# An antibody Fv against tRNA 2-thiouridine synthesizing protein D

The target, tRNA 2-thiouridine synthesizing protein D from Cellvibrionaceae: MLFSLVINSGPHSLHGGTSYNALQYAQALVRNQHKIHRLFFYGDGVYNLNAQAITPQGEFDLAAAWSTFINENNIDSVVCIAAAARRGVLDESESKRHNKAAPNLLGNSELSGLGQLIEAAATSDRVITFG

The starting antibody Fv: VH: DVQLQESGPSLVKPSQTLSLTCSVTGDSIAKNKWSWIRKFPGNRLEYMGFVSNSGNTYYNPSLKSRISITRDTSKNQYYLDLNSVTTEDTATYYCANKNPYYWGQGTLVTVSA VL: DIVLTQSPATLSVTPGNSVSLSCRASQSASRNLHWYQQKSHESPRLLIKYANKLESGIPSRFSGSGSGTDFTLSINSVETEDFGMYFCQQGLLHPYTFGGGTKLEIK

Predicted starting complex, target first:
């Protein structure tokens, strides 16, 4: 089946967190021979893709796990541009346009608008929201 | 197995547009993200940009006013156009996936009068 | 941009000996650092993903370590087929960048 996932929660805890559960669900979809059409990070979910986030020693590095999962499965990962901007998660273009010091969006993901979520809903067999 | 093959002219004159094609076999280009990378004389590698699954593009800011990456999913091909070339654009051009874990064999393009 | 500096520029080694190649990033690349081998007239070949994950089909004499800004590619008991160029590449932030390379040559 073809799935798209909406992630609205950031990487706030090692276990029991909504974003961690979304990652486990996505990994299970791939293990069970399903396809992921798109990951859409919205609201606080944009923080999962902040390259500047620091994971304390002994805690699970959820951003790194998302990055690895997205890259290794060649997943279309989209971050809401408005939500990202409000939270200081910027790609190179947005960083320069707003005269910020440096970009911090993980390179496995792209900034885009809600049209990408609408397309995912029209194309996917299932859309599952976390958070 | 995915295979990538570059094609296009080996010689381009200054001020012209360098145009290359990457033909992909073994996978649909619509389901993946595809990049162009070049290697200058002296072994310096430059990631030029990519086209995503959704058709969106990223261009290295060093090239953004001159570069265009497009695709034709019906032909399973994607393309590089680099405008207003100079001798400084002489390089071996590779198509690859976005990461870029797997690469085509490369094509040398010389920019010379 | 994250600048990757590889050292040494050239490394001469007798087959059978072990070597280490260095890649230093100007800012943290986390573990998002990959290693490629390129022999003359060939395209780059992926060796190591994410600092230490050996790519399928690559001999176990290759290994990688490091995170943040300092990364190492190690070749245990170099074989004659290992001579060529080695590049590191960061995939954390766009634009993705490559190191200047290390040439591994026979001593």
């Amino acid at each position: 089946m073809l799935f798209s996932l909406v992630i609205n929660s950031g990487p706030h805890s090692l276990h029991g967190g909504t974003s961690y559960n979304a990652l486990q669900y996505a990994q299970a979809l791939v293990r069970n021979q399903h396809k992921i059409h798109r990951l859409f990070f919205y609201g606080d979910g944009v923080y999962n893709l902040n390259a500047q986030a620091i994971t304390p020693q002994g805690e699970f590095d959820l951003a790194a796990a998302w990055s690895t999962f997205i890259n290794e499965n060649n997943i279309d990962s989209v971050v809401c541009i408005a939500a990202a901007a409000r939270r200081g998660v910027l790609d190179e273009s947005e960083s320069k346009r707003h005269n910020k010091a440096a970009p911090n969006l993980l390179g496995n993901s792209e900034l885009s608008g809600l049209g990408q979520l609408i397309e995912a809903a029209a194309t996917s067999d299932r859309v599952i929201t976390f958070g | 197995d995915v295979q990538l093959q570059e094609s296009g002219p080996s010689l381009v004159k200054p001020s012209q547009t360098l145009s290359l094609t990457c033909s992909v076999t073994g996978d649909s280009i619509a389901k993946n993200k595809w990049s162009w990378i070049r290697k200058f004389p002296g072994n310096r590698l430059e990631y030029m940009g990519f086209v995503s699954n959704s058709g969106n593009t990223y261009y290295n800011p060093s090239l953004k006013s001159r570069i265009s990456i497009t695709r034709d999913t019906s032909k399973n091909q994607y393309y590089l156009d680099l405008n207003s070339v100079t001798t400084e654009d002489t390089a071996t051009y590779y198509c690859a996936n976005k990461n870029p874990y797997y690469w085509g064999q490369g094509t040398l393009v010389t920019v010379s009068a | 941009d994250i600048v990757l500096t590889q050292s040494p520029a050239t490394l001469s080694v007798t087959p059978g000996n072990s070597v280490s190649l260095s890649c230093r990033a100007s800012q943290s690349a986390s573990r998002n650092l990959h290693w490629y081998q390129q022999k003359s007239h060939e395209s780059p070949r992926l060796l190591i993903k994410y600092a230490n994950k050996l790519e399928s089909g690559i001999p176990s004499r290759f290994s990688g370590s490091g995170s943040g800004t300092d990364f190492t590619l190690s070749i245990n008991s170099v074989e004659t087929e290992d001579f060529g160029m080695y590049f590191c590449q960061q995939g954390l932030l766009h634009p993705y960048t490559f190191g200047g390379g290390t040439k591994l040559e026979i001593k």

The site spans a target helix carrying Ser67, Thr68, Asn71 and Glu72, the following Asn74 to Asp76 loop, a loop around Gly107, and Glu110 on a strand. The light chain faces the helix and the Gly107 loop, while heavy-chain CDR-H1 and CDR-H2 face Asn74, Asp76 and Glu110. Numbering is sequential along each chain. All structures and binding effects here are computed, not measured.

## Round 1: heavy-chain N53R

Heavy-chain N53R gives a better predicted binder. In CDR-H2, Asn53 rests against target Asp76, whereas arginine hydrogen bonds to the backbone of target Asn74. Its length probably brings a donor within reach of that loop. The edit is carried forward.

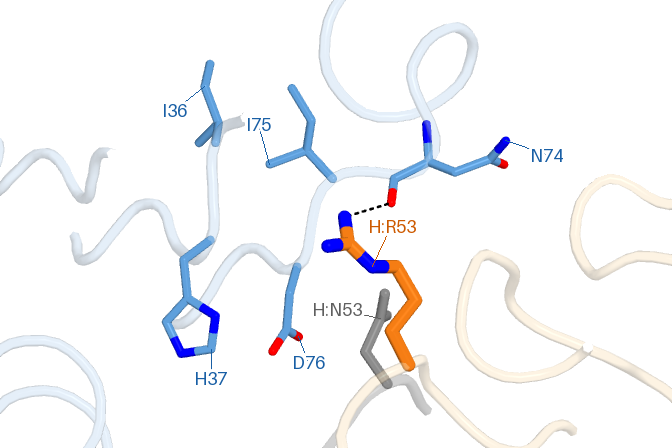
Heavy-chain N53R near target Asn74 and Asp76, with the old side chain gray, the new one orange and target residues blue. Only one of the repeated predictions is pictured each time, with dashes for its possible hydrogen bonds; the text goes by what most predictions agree on, which may be fewer bonds.

## Round 2: heavy-chain N56Y

With heavy-chain N56Y, predicted binding is about the same. CDR-H2 Asn56 only grazes target Glu110 and Gln116. Tyrosine lies against Glu110, and heavy-chain Ser54 gains a backbone hydrogen bond to target Asp76, but the extra contact brings no clear benefit. Asn56 stays.

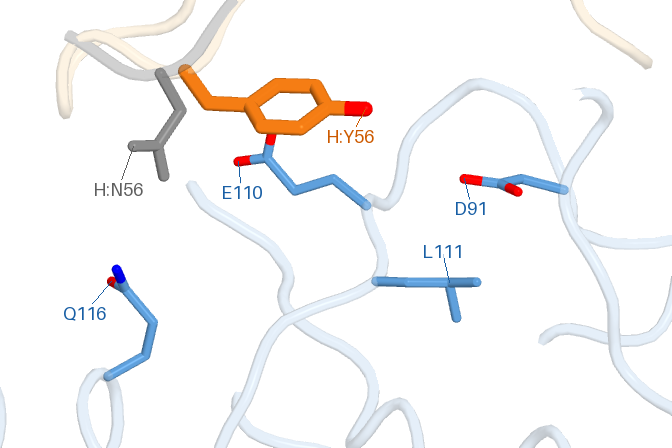
Heavy-chain N56Y beside target Glu110 and Gln116.

## Round 3: heavy-chain N56D

Heavy-chain N56D makes a much poorer predicted binder and is dropped. Aspartate finds no lasting contact, plausibly because target Glu110 repels it. Heavy-chain Lys33 gains salt bridges to target Asp76 and Glu110, but heavy-chain Lys33, Arg53 and Tyr101 lose their hydrogen bonds to the target's Ile75 backbone, Asn74 backbone and Glu72, respectively.

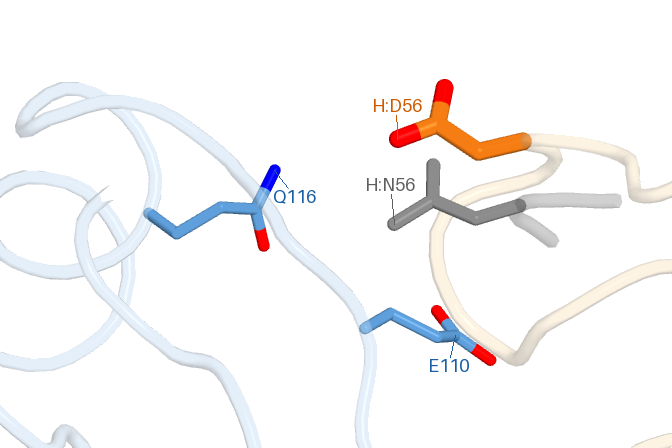
Heavy-chain N56D with target Glu110 and Gln116.

## Round 4: light-chain Y50F

Predicted binding is weaker with light-chain Y50F. In the best design so far, CDR-L2 Tyr50 lies on target Thr68 and Glu72 and hydrogen bonds to Asn71 and Glu72. Phenylalanine still covers the helix, at Thr68 and Asn71, but cannot form those bonds, and the heavy-chain contacts rearrange as in round 3. The hydroxyl appears to help seat the Fv, so tyrosine stays.

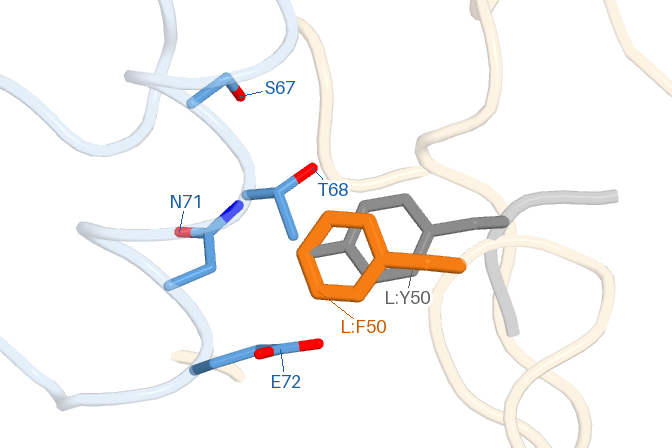
Light-chain Y50F against target Thr68, Asn71 and Glu72.

## Round 5: light-chain N32S

Light-chain N32S leaves predicted binding essentially unchanged and is not kept. CDR-L1 Asn32 just brushes target Ser67, and the shorter serine makes no persistent contact. There seems to be little here to lose.

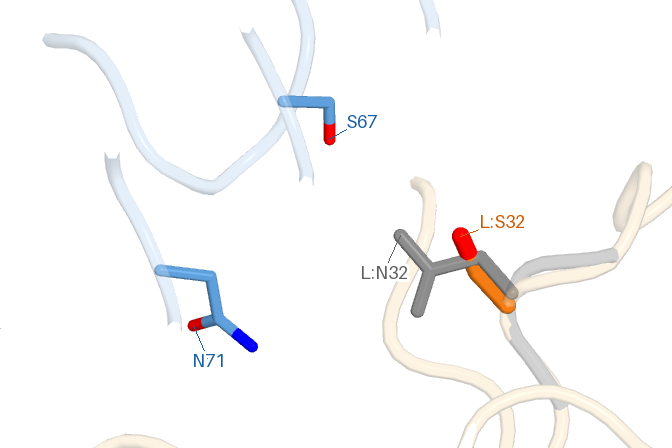
Light-chain N32S near target Ser67 and Asn71.

## Round 6: heavy-chain S54R

Heavy-chain S54R yields a comparable predicted binder. CDR-H2 Ser54 hardly reaches target Arg38 and Asp76. Arginine forms salt bridges with Asp76 and Glu110 and hydrogen bonds to Gln116, but also approaches the positive Arg38. Heavy-chain Lys33 and Tyr101 lose their hydrogen bonds to target Ile75 and Glu72. Gains and losses may cancel, and serine is retained.

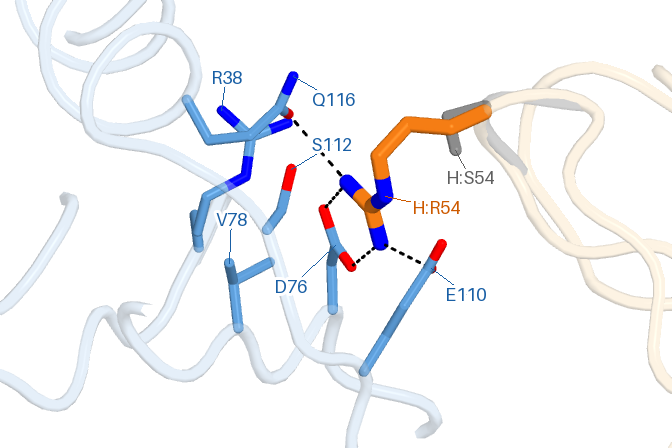
Heavy-chain S54R among target Arg38, Asp76, Glu110 and Gln116, with the old binder laid onto the new pose.

## Round 7: light-chain N32Q

Predicted binding is stronger with light-chain N32Q. Glutamine carries the same amide as asparagine on a longer stem, and a glancing contact with target Ser67 becomes a hydrogen bond. Reach is the likely reason, consistent with serine's lack of effect. Gln32 joins heavy-chain Arg53 in the best design so far.

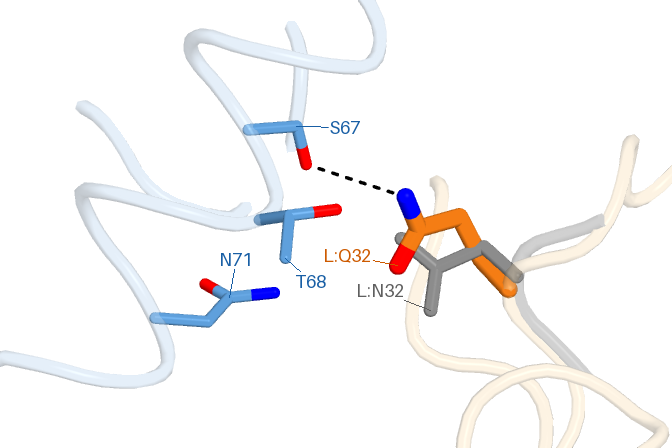
Light-chain N32Q beside target Ser67, Thr68 and Asn71.

## Round 8: light-chain L93F

Light-chain L93F produces a poorer predicted binder. CDR-L3 Leu93 sits against target Asn104, and phenylalanine extends the contact to Ala51 and Leu105. That wider packing does not explain the decline, although heavy-chain Lys31 also comes near target Lys35, a possible source of repulsion. Leucine stays.

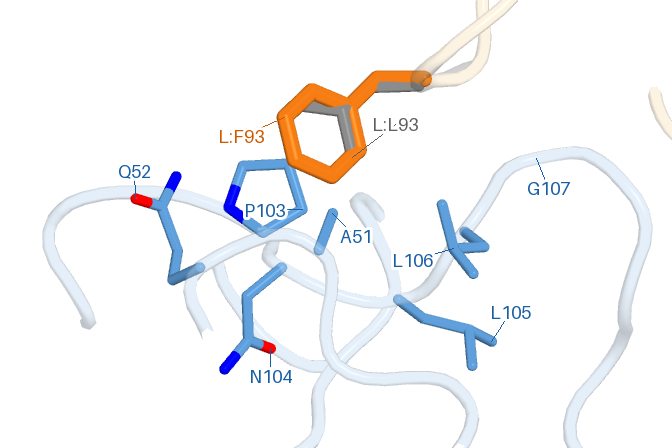
Light-chain L93F near target Ala51, Asn104 and Leu105.

## Round 9: heavy-chain Y101F

After heavy-chain Y101F, predicted binding is far weaker. CDR-H3 Tyr101 touches and hydrogen bonds to target Glu72; without the hydroxyl, the ring holds no stable contact. Light-chain Gln32 gains a bond to target Asn71, but light-chain Tyr50 loses its bonds to the helix, and heavy-chain Arg53 its bond to target Asn74. The hydroxyl seems to support a wider network, and tyrosine is kept.

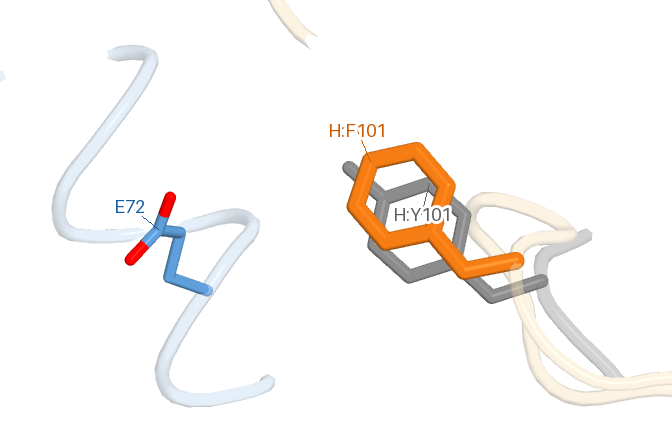
Heavy-chain Y101F opposite target Glu72.

## Round 10: heavy-chain Y58S

Heavy-chain Y58S makes no appreciable difference to predicted binding. CDR-H2 Tyr58 only skims target Glu92, and serine gives up even that. The ring apparently contributes little in this design, but the edit is not adopted.

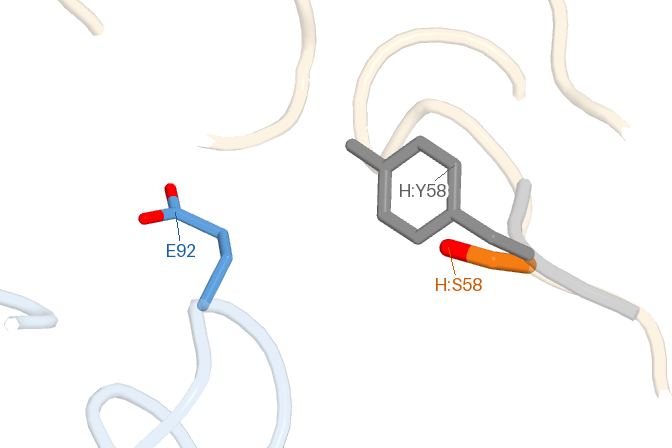
Heavy-chain Y58S near target Glu92.

## Round 11: heavy-chain K33Y

The design with heavy-chain K33Y is a poorer predicted binder. CDR-H1 Lys33 hydrogen bonds to the backbone of target Ile75, whereas tyrosine leans on and bonds to Asp76. Heavy-chain Lys98 also loses its bond to the target Gly107 backbone. A flexible, positive donor probably suits this acidic neighborhood better than a rigid ring, and lysine remains.

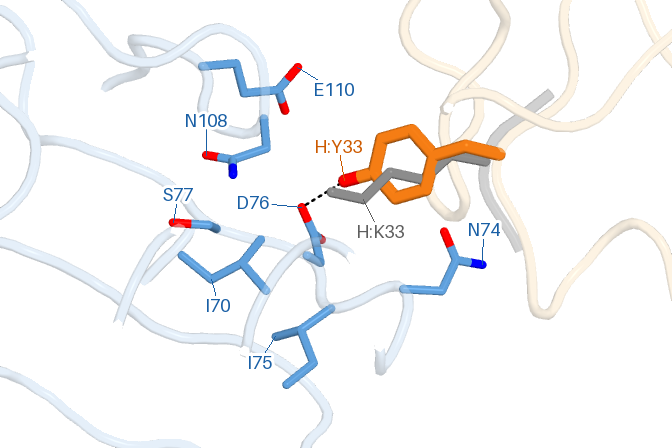
Heavy-chain K33Y beside target Ile75 and Asp76.

## Round 12: heavy-chain S54G

Predicted binding holds about level with heavy-chain S54G. Serine's faint contacts with target Arg38, Asp76 and Gln116 give way to a hydrogen bond from the glycine backbone to Asp76. The serine side chain looks dispensable, but removing it offers no advantage, so it stays.

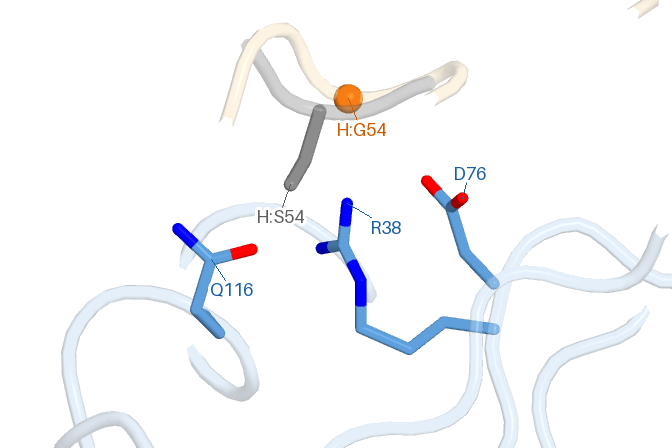
Heavy-chain S54G with target Arg38, Asp76 and Gln116.

## Round 13: light-chain K49T

Light-chain K49T gives a far poorer predicted binder and is discarded. Although it belongs to the framework, Lys49 forms a salt bridge with target Glu72, which short, neutral threonine cannot replace. Losing it is a plausible cause, but the variant's placement on the target is too uncertain for its contacts to be read.

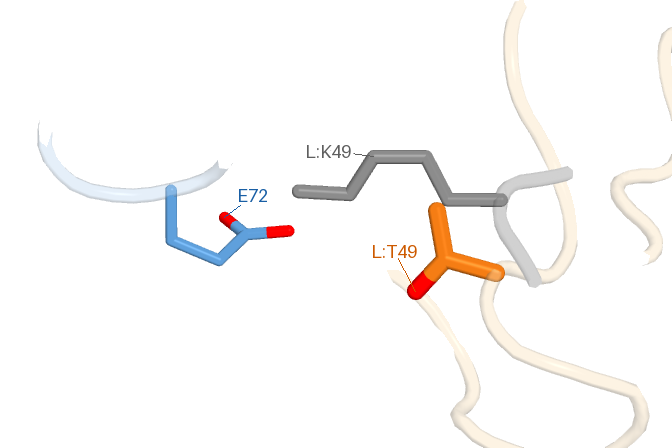
Light-chain K49T and target Glu72.

## Round 14: heavy-chain N99S

Predicted binding becomes much weaker with heavy-chain N99S. Both asparagine and serine merely graze target Asn71, so direct contact does not account for it. Neighboring heavy-chain Lys98 switches from the target Gly107 backbone to that of Asn71, and heavy-chain Lys33 and Tyr101 lose their bonds to target Ile75 and Glu72. Asn99 may help shape CDR-H3, and it is retained.

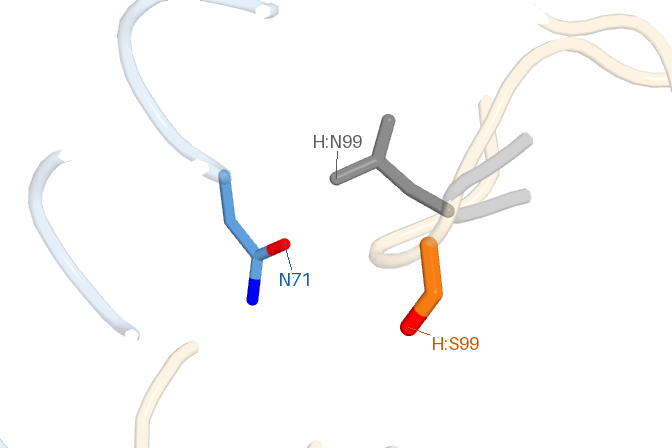
Heavy-chain N99S near target Asn71.

## Round 15: heavy-chain S52T + heavy-chain S54K + light-chain H94F

Together, heavy-chain S52T + heavy-chain S54K + light-chain H94F make a better predicted binder. In CDR-H2, Thr52 presses against target Glu110, which serine scarcely reached. Lys54 forms salt bridges with target Asp76 and Glu110 and lies against Gln116, despite the nearby Arg38. Heavy-chain Asn56 and Tyr58 gain hydrogen bonds to Glu110.

In CDR-L3, Phe94 gives up histidine's hydrogen bond and close contact with target Gly107. Light-chain Tyr50 loses its bond to target Asn71, while a like-charge approach between light-chain Asp1 and target Glu92 disappears. The network around Glu110 could explain the gain, but no edit can be credited alone. All three are carried forward.

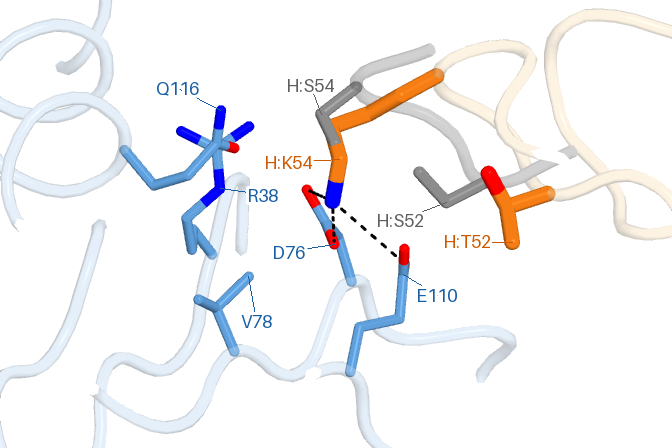
Heavy-chain S52T + S54K among target Arg38, Asp76, Glu110 and Gln116.

## Round 16: heavy-chain K54R

Heavy-chain K54R results in far weaker predicted binding. Arginine keeps the salt bridges to target Asp76 and Glu110, remains near Arg38, and adds hydrogen bonds to Glu110 and Gln116. However, the Fv shifts: despite new bonds elsewhere, heavy-chain Lys33 loses its hold on target Asn74 and Ile75, and heavy-chain Tyr58 its bond to Glu110. As in round 6, the bulkier guanidinium seems to gain contacts at its neighbors' expense. Lysine stays.

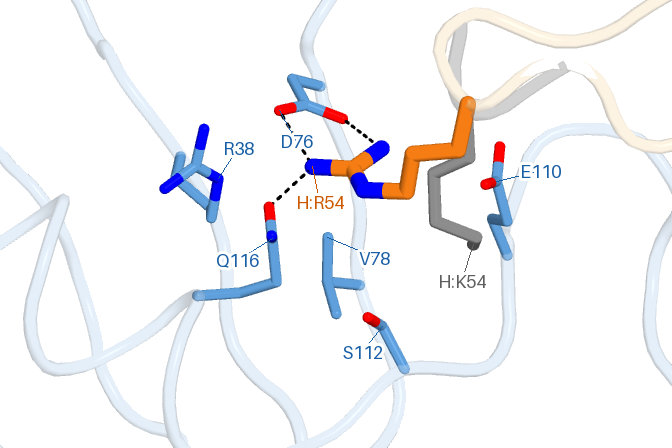
Heavy-chain K54R among target Arg38, Asp76, Glu110 and Gln116, with the old binder laid onto the new pose.

## The final design

The overall best comes from round 15 and carries heavy-chain S52T + N53R + S54K and light-chain N32Q + H94F. It is a far better predicted binder than the start, with a confidently modelled interface.

Its sequence: VH: DVQLQESGPSLVKPSQTLSLTCSVTGDSIAKNKWSWIRKFPGNRLEYMGFVTRKGNTYYNPSLKSRISITRDTSKNQYYLDLNSVTTEDTATYYCANKNPYYWGQGTLVTVSA VL: DIVLTQSPATLSVTPGNSVSLSCRASQSASRQLHWYQQKSHESPRLLIKYANKLESGIPSRFSGSGSGTDFTLSINSVETEDFGMYFCQQGLLFPYTFGGGTKLEIK

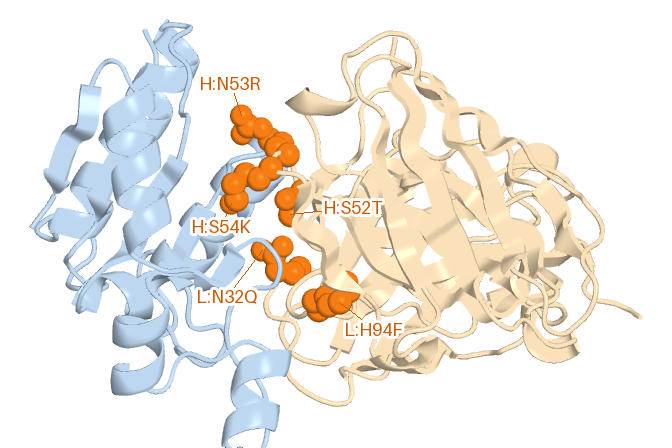
The whole final complex, with the target pale blue, the binder pale orange and side chains that differ from the start as orange spheres.

## What this target wants from a binder

At the target helix, the predictions favor a positive charge and hydroxyl donors around Glu72, supplied by light-chain Lys49, light-chain Tyr50 and heavy-chain Tyr101. Target Ser67 suits an amide long enough to reach it, as in light-chain Gln32.

Along the backbone of target Asn74 and Ile75, they favor long, flexible donors such as heavy-chain Arg53 and Lys33. At target Asp76 and Glu110, the favored arrangement is heavy-chain Lys54 with Thr52, Asn56 and Tyr58, though it was reached only through combined edits. Light-chain Leu92, Leu93 and Tyr96 hold the Gly107 loop through packing and hydrogen bonds to its backbone.

The predictions argue against removing the hydroxyls or charge facing target Glu72, placing an acid near target Glu110, putting tyrosine at heavy-chain 33 or phenylalanine at light-chain 93, and replacing heavy-chain Lys54 with arginine or Asn99 with serine. Added contacts count for little when they displace the hydrogen bonds already in place.